An antibody at this site faces a mixed chemical problem: greasy and aromatic side chains on the target's helices lie beside acidic ones, with a basic loop nearby. The binder has to cover the oily surface without stranding the charges. The target is a GCN5 family acetyltransferase from Alteromonadales. All structures here are computed, and every effect on binding comes from a calculated assessment of the interface, not an experiment.

Target: MTKFYSKSFNELSALELYNLMKLRVDVFVVEQNCPYEELDGLDTAQQTQHILGYDNNELVAYARCLAPNTSYENSAAIGRVLVKQSHRGKGLAQAVVSLAKDICVSHWPDNGIEISAQCYLTDFYEAQGFKIVGEQYLEDGIPHIHMIAV

Starting antibody Fv: VH: QVQLVQSGAEVRKPGASVTVSCKTSGYTFTDYRMVWVRQAPGQGLEWMGVIYLSGSYKYFAQKFKGRVTLTRDTSTSTVFMELSSLRSDDTAIYYCARTRPFDGFDDRSLTPEFWGQGTLVTVSS VL: DIVMTQSPLSLPVTPGEAASISCRSSQSIVGRDGNTYLDWYLQKPGQSPQLLIYLVSNRFTGVPHRFSGSGSGTEFTLKISRVEAEDVGVYYCMQVQYVSTFGQGTKVEIK

Modelled complex:
């Protein structure tokens, strides 16, 4: 059974921090071949929440919640959504996004939630209550689009 | 049994618009994206565009941008393709084609698996 | 756009013989997930296209084992080990990335 936690940067142990960064690099940089700045300086912000999904002490799912006015004016942000390859197809992406949304509402109840979604995932995020806003654009050569949830 | 049944043949004059419908049955309509492909007489297949599950996300081959509108109606399980500003070289058989099922976060495939019977659109002056 | 080039464009065959169709892409069609997005379709005379092979080598449900796909990089091949009369028609390769494109088609006929 996968268990989920929300932790600020200061609540992470050094090992937890290493493991989540390794997982992000393994998925986004190595697997998806996106050799751009994975560490963007926002992971250490005091209001940032790291959503961690564990299966038997193994980190297998992750998302990052950023406070309003960090990436988007008047909106919290969810990003870095991933599931470890060995644990895909089991609903963990839905579970981690659901918790990330709940954490955003709990911490910033008067703000919406905004994401920059890869376009092929628009159906996934619409099922999670997000709606498309605006036109698509390229980010690291990949089509993206903004989506919001209230 | 999966079925994609398209509307009947159409004849139009240059400059007009046409709408082709694709009524589906035998599967859960909201689980599948829809691709549109055309084939001019004696020619090969030409990919036109795709519409995603809710209809809010869609995109097209460059030559059709600004002239093609894709919509879907969940209450009738039907997808619609409208082509405007018709020209004689738009004379073709137009196909709808259902993709593989969308099965979540990691599905990247848009392979057209099941095809409608085709709709002949003739544009002549 | 990614250009898909098929050869031959016309392929007369005798039933029971093998047939081979080549498809070349103008650039890599390997996605960021490591999959190669290459499909094969058959359009029999007077019919809609039907999927044969997806992701280079996977047979679609109900497709006979005499059909096989292979290839890597930008070079792909569809093979029919023993052509049957029902296999006549036009075969298309298709790259299935963001904006998809078809090859020109290969017409397979009984000679």
């Amino acid at each position: 059974m996968t268990k989920f936690y929300s932790k600020s940067f200061n609540e992470l142990s050094a090992l937890e921090l290493y493991n989540l960064m390794k997982l992000r690099v393994d998925v986004f940089v190595v697997e998806q071949n996106c050799p751009y700045e994975e560490l963007d300086g926002l992971d250490t912000a005091q209001q940032t929440q790291h959503i961690l999904g564990y299966d038997n002490n193994e980190l297998v799912a992750y998302a990052r919640c950023l406070a309003p006015n960090t990436s988007y004016e008047n909106s919290a942000a969810i990003g870095r959504v991933l599931v470890k390859q060995s644990h895909r197809g089991k609903g963990l992406a839905q579970a981690v996004v659901s918790l990330a949304k709940d954490i955003c509402v709990s911490h910033w109840p008067d703000n919406g939630i905004e994401i920059s979604a890869q376009c092929y995932l628009t159906d996934f995020y619409e099922a999670q209550g997000f709606k498309i806003v605006g036109e698509q654009y390229l980010e690291d050569g990949i089509p993206h689009i903004h989506m919001i949830a209230v | 049994q999966v079925q994609l049944v398209q509307s009947g043949a159409e004849v139009r004059k240059p400059g007009a618009s046409v709408t082709v419908s694709c009524k589906t049955s035998g599967y859960t309509f909201t689980d599948y994206r829809m691709v549109w492909v055309r084939q001019a007489p004696g020619q090969g297949l030409e990919w036109m565009g795709v519409i995603y599950l809710s209809g809010s996300y869609k995109y097209f081959a460059q030559k059709f941008k600004g002239r093609v509108t894709l919509t879907r109606d969940t209450s009738t399980s039907t997808v619609f393709m409208e082509l405007s500003s018709l020209r004689s070289d738009d004379t073709a058989i137009y196909y709808c084609a259902r993709t593989r099922p969308f099965d979540g976060f990691d599905d990247r495939s848009l392979t057209p698996e099941f095809w409608g019977q085709g709709t002949l659109v003739t544009v002549s002056s | 756009d990614i250009v898909m080039t098929q050869s031959p464009l016309s392929l007369p065959v005798t039933p029971g013989e093998a047939a081979s169709i080549s498809c070349r892409s103008s650039q890599s069609i390997v996605g960021r997930d490591g999959n190669t997005y290459l499909d094969w379709y058959l359009q029999k005379p007077g019919q809609s296209p039907q999927l044969l092979i997806y992701l280079v080598s996977n047979r679609f449900t109900g497709v006979p084992h005499r059909f096989s796909g292979s290839g890597s990089g930008t070079e792909f091949t569809l093979k029919i080990s023993r052509v049957e009369a029902e296999d006549v028609g036009v075969y298309y390769c298709m790259q299935v990335q963001y904006v998809s494109t078809f090859g020109q088609g290969t017409k397979v006929e009984i000679k």

Numbering is sequential along each chain. Antibody residues are marked heavy or light; all others are the target's. Each trial is compared with the working design, and its mutations carry forward only if it ranks better.

What does heavy Y52W+F102W with light Y98S do?

Prediction: It ranks far worse, with no reliable pose. In the working design, heavy Y52 (CDR-H2) rests on Y120 and D123, heavy F102 (CDR-H3) on D123 and F124, and light Y98 (CDR-L3) hydrogen-bonds to Q136. Tryptophans may crowd the helix, while serine may fall short of Q136.

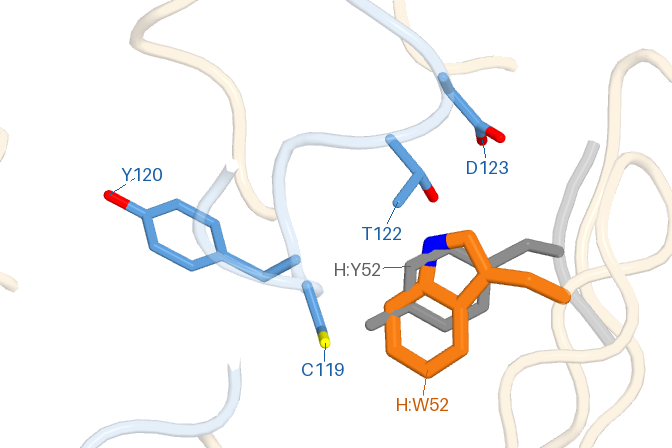
Heavy Y52W near target Y120 and D123, with the old side chain gray, the new one orange and target residues blue. Throughout, dashed lines are the polar contacts of just the one model drawn; the discussion ignores those that don't recur across predictions.

How does heavy Y52R+S54N+R108D with light Y98W fare?

Prediction: This is expected to be a much weaker binder. Heavy S54 (CDR-H2) normally hydrogen-bonds to E126, and heavy R108 (CDR-H3) to Y120. Both partners change along with two contacting tyrosines, and the uncertain pose leaves the cause open.

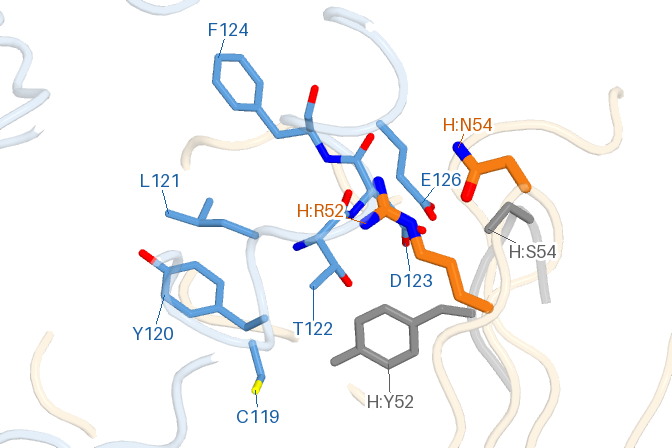
Heavy Y52R+S54N, laid onto the earlier pose, near target Y120, D123 and E126.

What follows from heavy Y52R+Y57S+D106Q with light Y98Q?

Prediction: Binding is predicted to weaken sharply, and no placement is dependable. Heavy Y57 (CDR-H2) ordinarily lies against C119 and T122 and hydrogen-bonds to Q136; heavy D106 (CDR-H3) forms a salt bridge with R88. Losing three rings and that charge pair probably removes too much support.

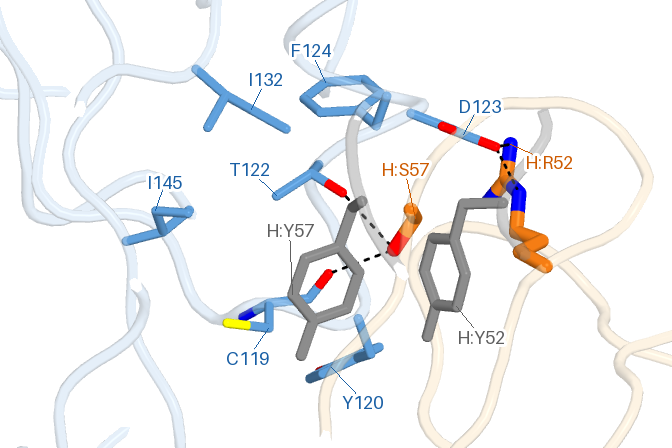
Heavy Y57S+Y52R beside target C119, Y120, T122 and D123.

What about heavy D31S+D106Y+R108P?

Prediction: The variant ranks better and becomes the working design. Heavy Y106 trades the salt bridge for packing against V83 and R88 and a hydrogen bond to the V83 backbone. Heavy P108 gives up arginine's hydrogen bond but stays against Y120, and heavy F102 now also reaches L121. Tyrosine's broad face and a stiffer loop could both help. Heavy position 31 (CDR-H1) has no lasting contact before or after.

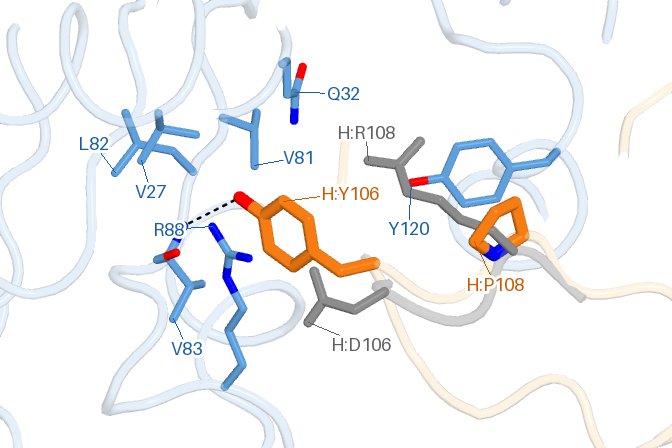
Heavy D106Y+R108P with target V83, R88 and Y120.

Where does heavy R33Q+F102I with light Y98F lead?

Prediction: It is predicted to diminish binding greatly, leaving no trustworthy pose. Heavy R33 (CDR-H1) normally pairs with D123 and hydrogen-bonds to the Y120 backbone. Glutamine cannot supply that charge, isoleucine offers F124 no ring, and phenylalanine lacks a hydroxyl for Q136. Any of these could matter.

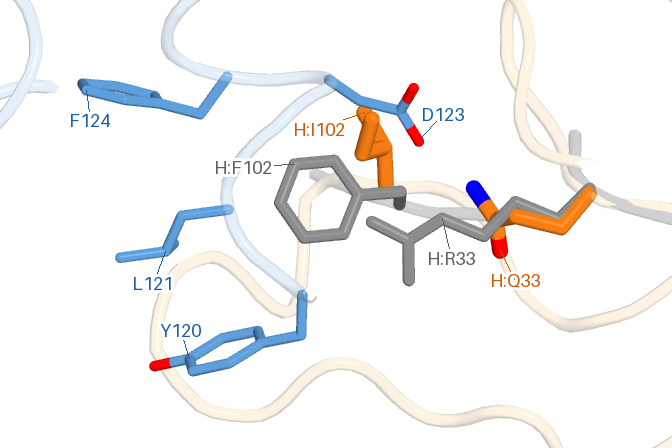
Heavy F102I+R33Q, laid onto the earlier pose, near target Y120, L121, D123 and F124.

How does heavy R33N+F102Y with light R32S compare?

Prediction: It ranks much worse and cannot be placed with confidence. The charged partner of D123 again disappears, and heavy Y102 brings a hydroxyl to a largely greasy contact. Serine also lacks the reach of light R32 (CDR-L1), which hydrogen-bonds to the backbones of Q32 and D140.

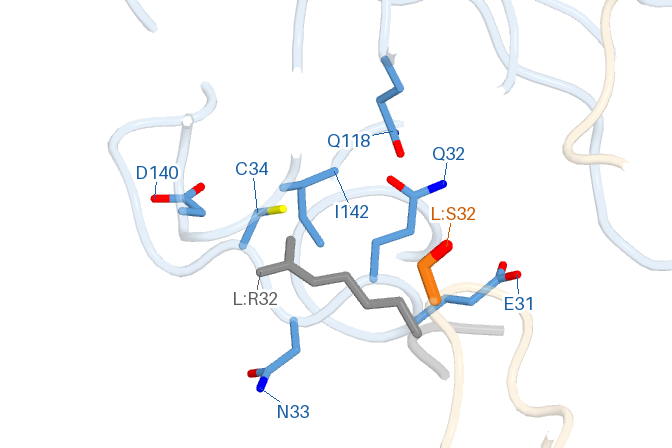
Light R32S, laid onto the earlier pose, near target Q32, D140 and I142.

What happens with heavy Y106D+P108R?

Prediction: A weaker binder is expected. Heavy R108 recovers its hydrogen bond to Y120, but heavy D106 only grazes R88 and Y120, and the V83 contacts vanish. Heavy F102 also leaves L121, and light Y98 leaves P143. Because heavy S31 remains, this reversal credits the earlier gain to the tyrosine and proline as a pair, without separating them.

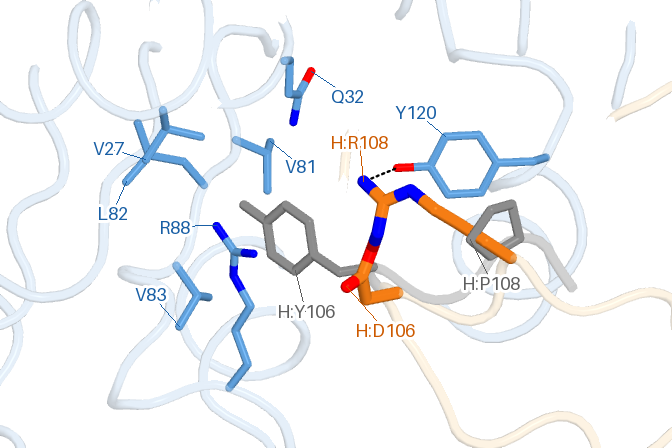
Heavy Y106D+P108R near target V83, R88 and Y120.

What is the effect of heavy Y52G+S56K+Y57G+Y106R?

Prediction: The ranking is far worse, and the pose is unresolved. Glycines remove two CDR-H2 rings from the target's surface. Lysine might suit E126, but it replaces heavy S56, which already hydrogen-bonds there. Heavy R106 could also be repelled by R88.

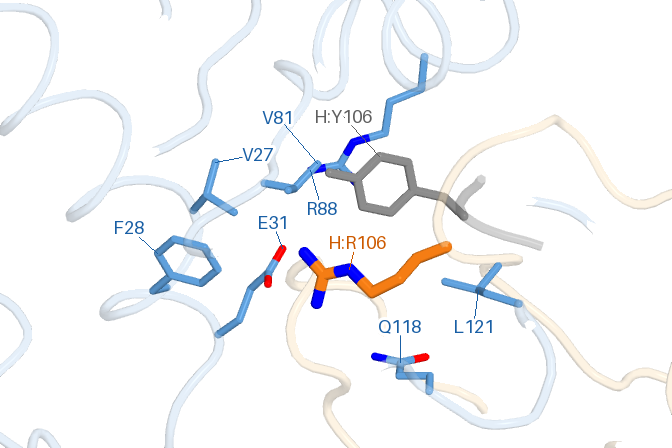
Heavy Y106R near target E31, V81 and R88.

And heavy Y52N+Y106I with light R32T?

Prediction: These mutations are predicted to weaken binding greatly; no convincing pose emerges. Asparagine offers Y120 less surface, isoleucine has no hydroxyl for the V83 backbone, and threonine is much shorter than light R32. The losses may add up.

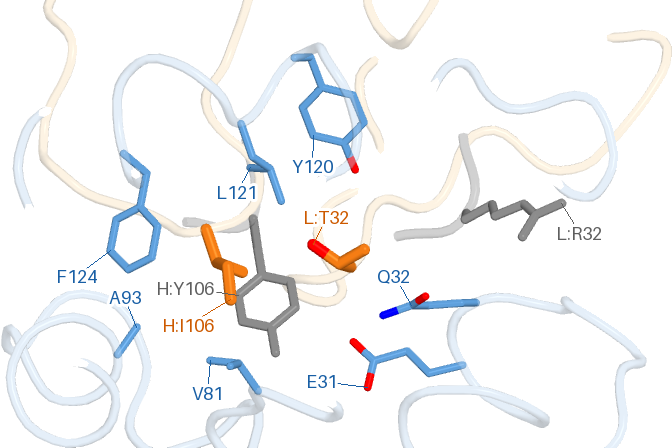
Heavy Y106I and light R32T with target Q32, V81 and Y120.

What comes of heavy Y52F+F102S+F105G+P108S?

Prediction: It ranks worse. Heavy F105 (CDR-H3) normally nestles among V81, A93, L121, F124 and Y125, whereas glycine just brushes L121 and F124. Heavy S102 holds no steady contact. Heavy F52 and heavy S108 preserve their predecessors' packing, so the uncovered hydrophobic patch is the likeliest cost. New contacts from heavy Y106 to L82 and light Y98 to Y120 do not make up for it.

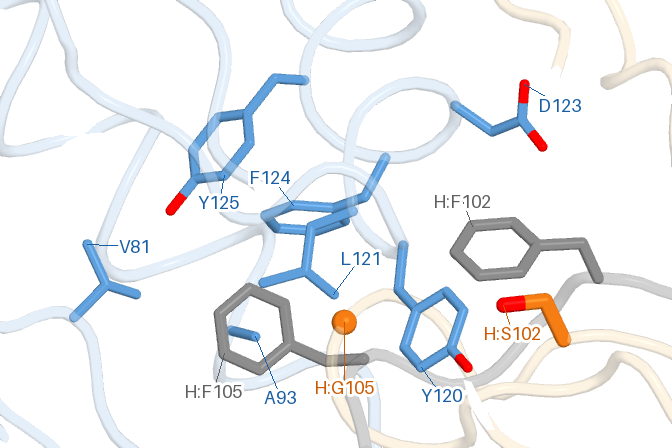
Heavy F105G+F102S against target V81, A93, L121, F124 and Y125.

How does heavy L53F with light R32Q perform?

Prediction: The pair is predicted to diminish binding. Heavy F53 (CDR-H2) still touches D123 but loses the hydrogen bond that leucine's backbone makes to it. Light Q32 stays against target Q32 and I142 without arginine's two hydrogen bonds. Packing survives, so the missing polar links may explain the drop.

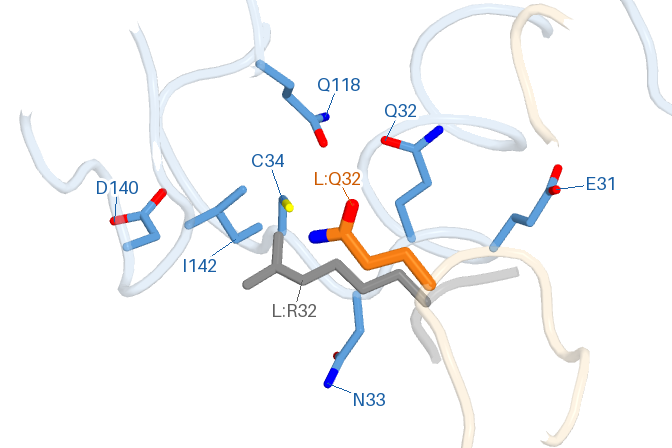
Light R32Q beside target Q32, D140 and I142.

What does heavy T30S+L53R bring?

Prediction: This is expected to be a stronger binder, and it becomes the working design. Heavy R53 keeps both the backbone hydrogen bond and the packing with D123, while heavy position 30 (CDR-H1) still has no stable contact. The contacts do not explain the gain, though positive charge may suit this acidic stretch.

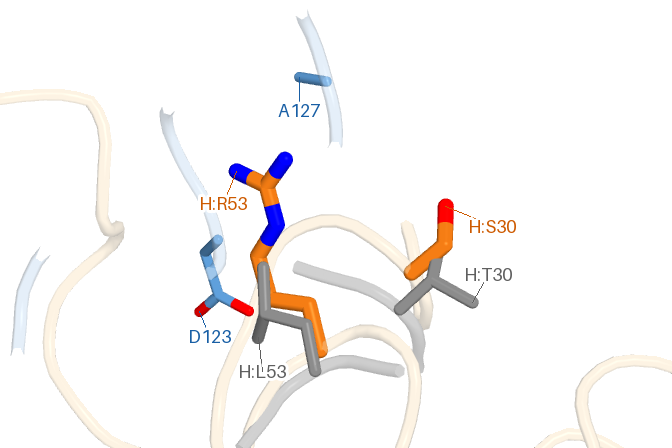
Heavy L53R+T30S near target D123 and A127.

What results from heavy R33K+Y106P with light R32G?

Prediction: It ranks far worse, with no credible placement. Lysine keeps the charge of heavy R33 but lacks the forked tip that can engage D123 and the Y120 backbone together. Proline cannot copy the hydroxyl of heavy Y106, and glycine removes light R32, which now only leans on Q32. Their shares cannot be separated.

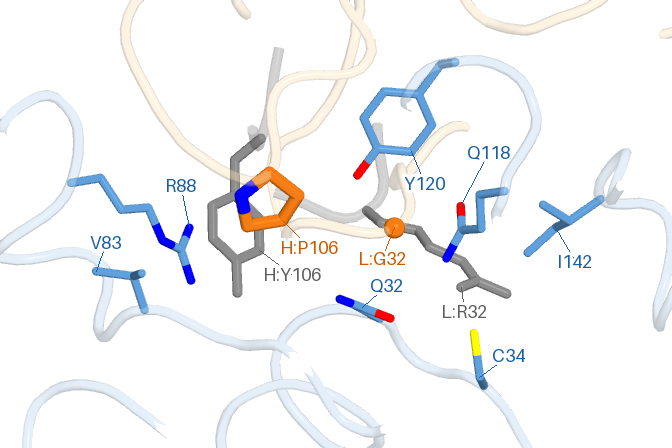
Heavy Y106P and light R32G near target Q32, V83 and R88.

How does heavy R33Y+F105L+D107F+P108I turn out?

Prediction: A far weaker binder is expected, and its pose is uncertain. Tyrosine cannot form the D123 salt bridge, and leucine may fill the site of heavy F105 poorly. Heavy D107 hardly meets Y120, but replacing it and the neighbouring proline could reshape CDR-H3.

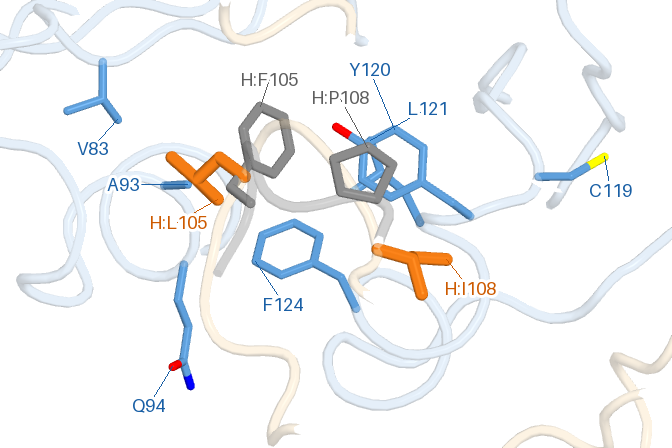
Heavy F105L+P108I, laid onto the earlier pose, near target A93, Y120, L121 and F124.

What does light Y37E+V96G+Q97L+V99T change?

Prediction: The set is predicted to boost binding and joins the working design. None of these CDR-L1 and CDR-L3 positions steadily touches the target before or after, and light Y98 actually loses its contact with P143. An indirect effect on loop shape is possible, but the contacts offer no explanation.

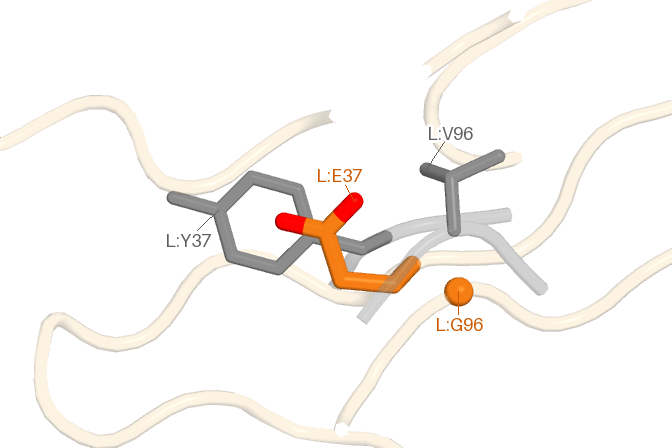
Light Y37E+V96G, with no target residue close enough to draw.

What about heavy Y52G+S54N+F105I+Y106G?

Prediction: It ranks much worse, without a dependable pose. Three rings leave the surfaces around Y120, F124 and V83, and a hydrogen-bond partner of E126 changes. Isoleucine and two glycines probably cannot cover the same ground.

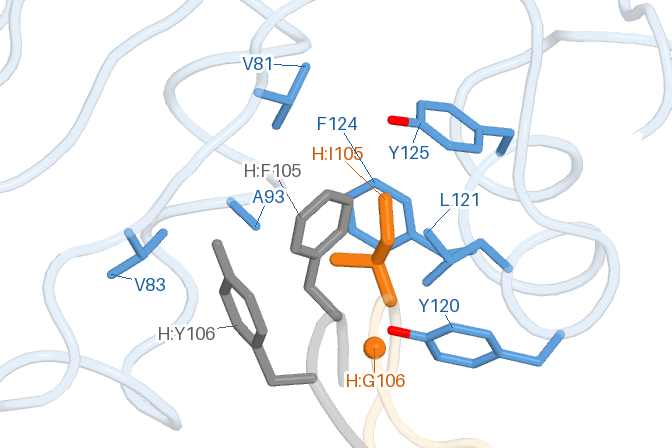
Heavy F105I+Y106G, laid onto the earlier pose, near target V81, V83, L121 and F124.

The best design overall carries heavy T30S+D31S+L53R+D106Y+R108P and light Y37E+V96G+Q97L+V99T. It ranks far better than the start, and its interface is predicted with confidence.

Final Fv: VH: QVQLVQSGAEVRKPGASVTVSCKTSGYTFSSYRMVWVRQAPGQGLEWMGVIYRSGSYKYFAQKFKGRVTLTRDTSTSTVFMELSSLRSDDTAIYYCARTRPFDGFYDPSLTPEFWGQGTLVTVSS VL: DIVMTQSPLSLPVTPGEAASISCRSSQSIVGRDGNTELDWYLQKPGQSPQLLIYLVSNRFTGVPHRFSGSGSGTEFTLKISRVEAEDVGVYYCMQGLYTSTFGQGTKVEIK

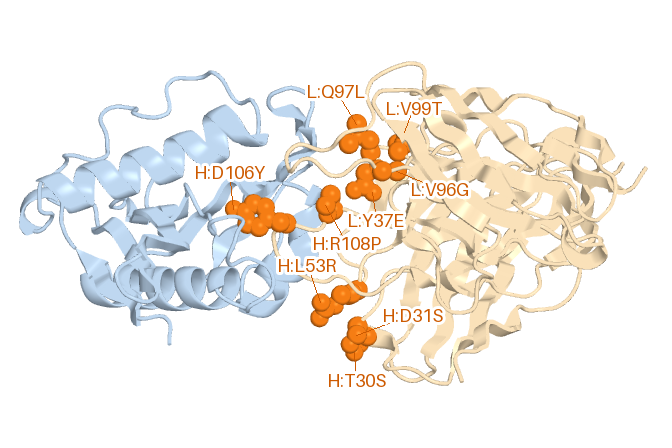
The final complex, with the target pale blue, the binder pale orange and side chains that differ from the start as orange spheres.

What does this target want? The predictions favor a heavy-chain interface centred on the helix from Y120 to E126. Aromatic side chains cover its hydrophobic surface: heavy F105 among V81, A93, L121, F124 and Y125, heavy F102 on F124, and heavy Y52 on Y120 and D123. Heavy Y57 extends that cover and hydrogen-bonds to Q136. The acidic residues are met by heavy R33 and heavy R53 at D123, and by the small hydroxyls of heavy S54 and S56 at E126. Tyrosine at heavy 106, against V83 and R88, is favored together with proline at heavy 108. Light R32 and light Y98 add contacts with Q32 and I142.

The predictions discourage replacing heavy R33, stripping away the interface rings, or changing several contacting residues at once. Since every trial combines mutations, these preferences remain inferences about individual positions.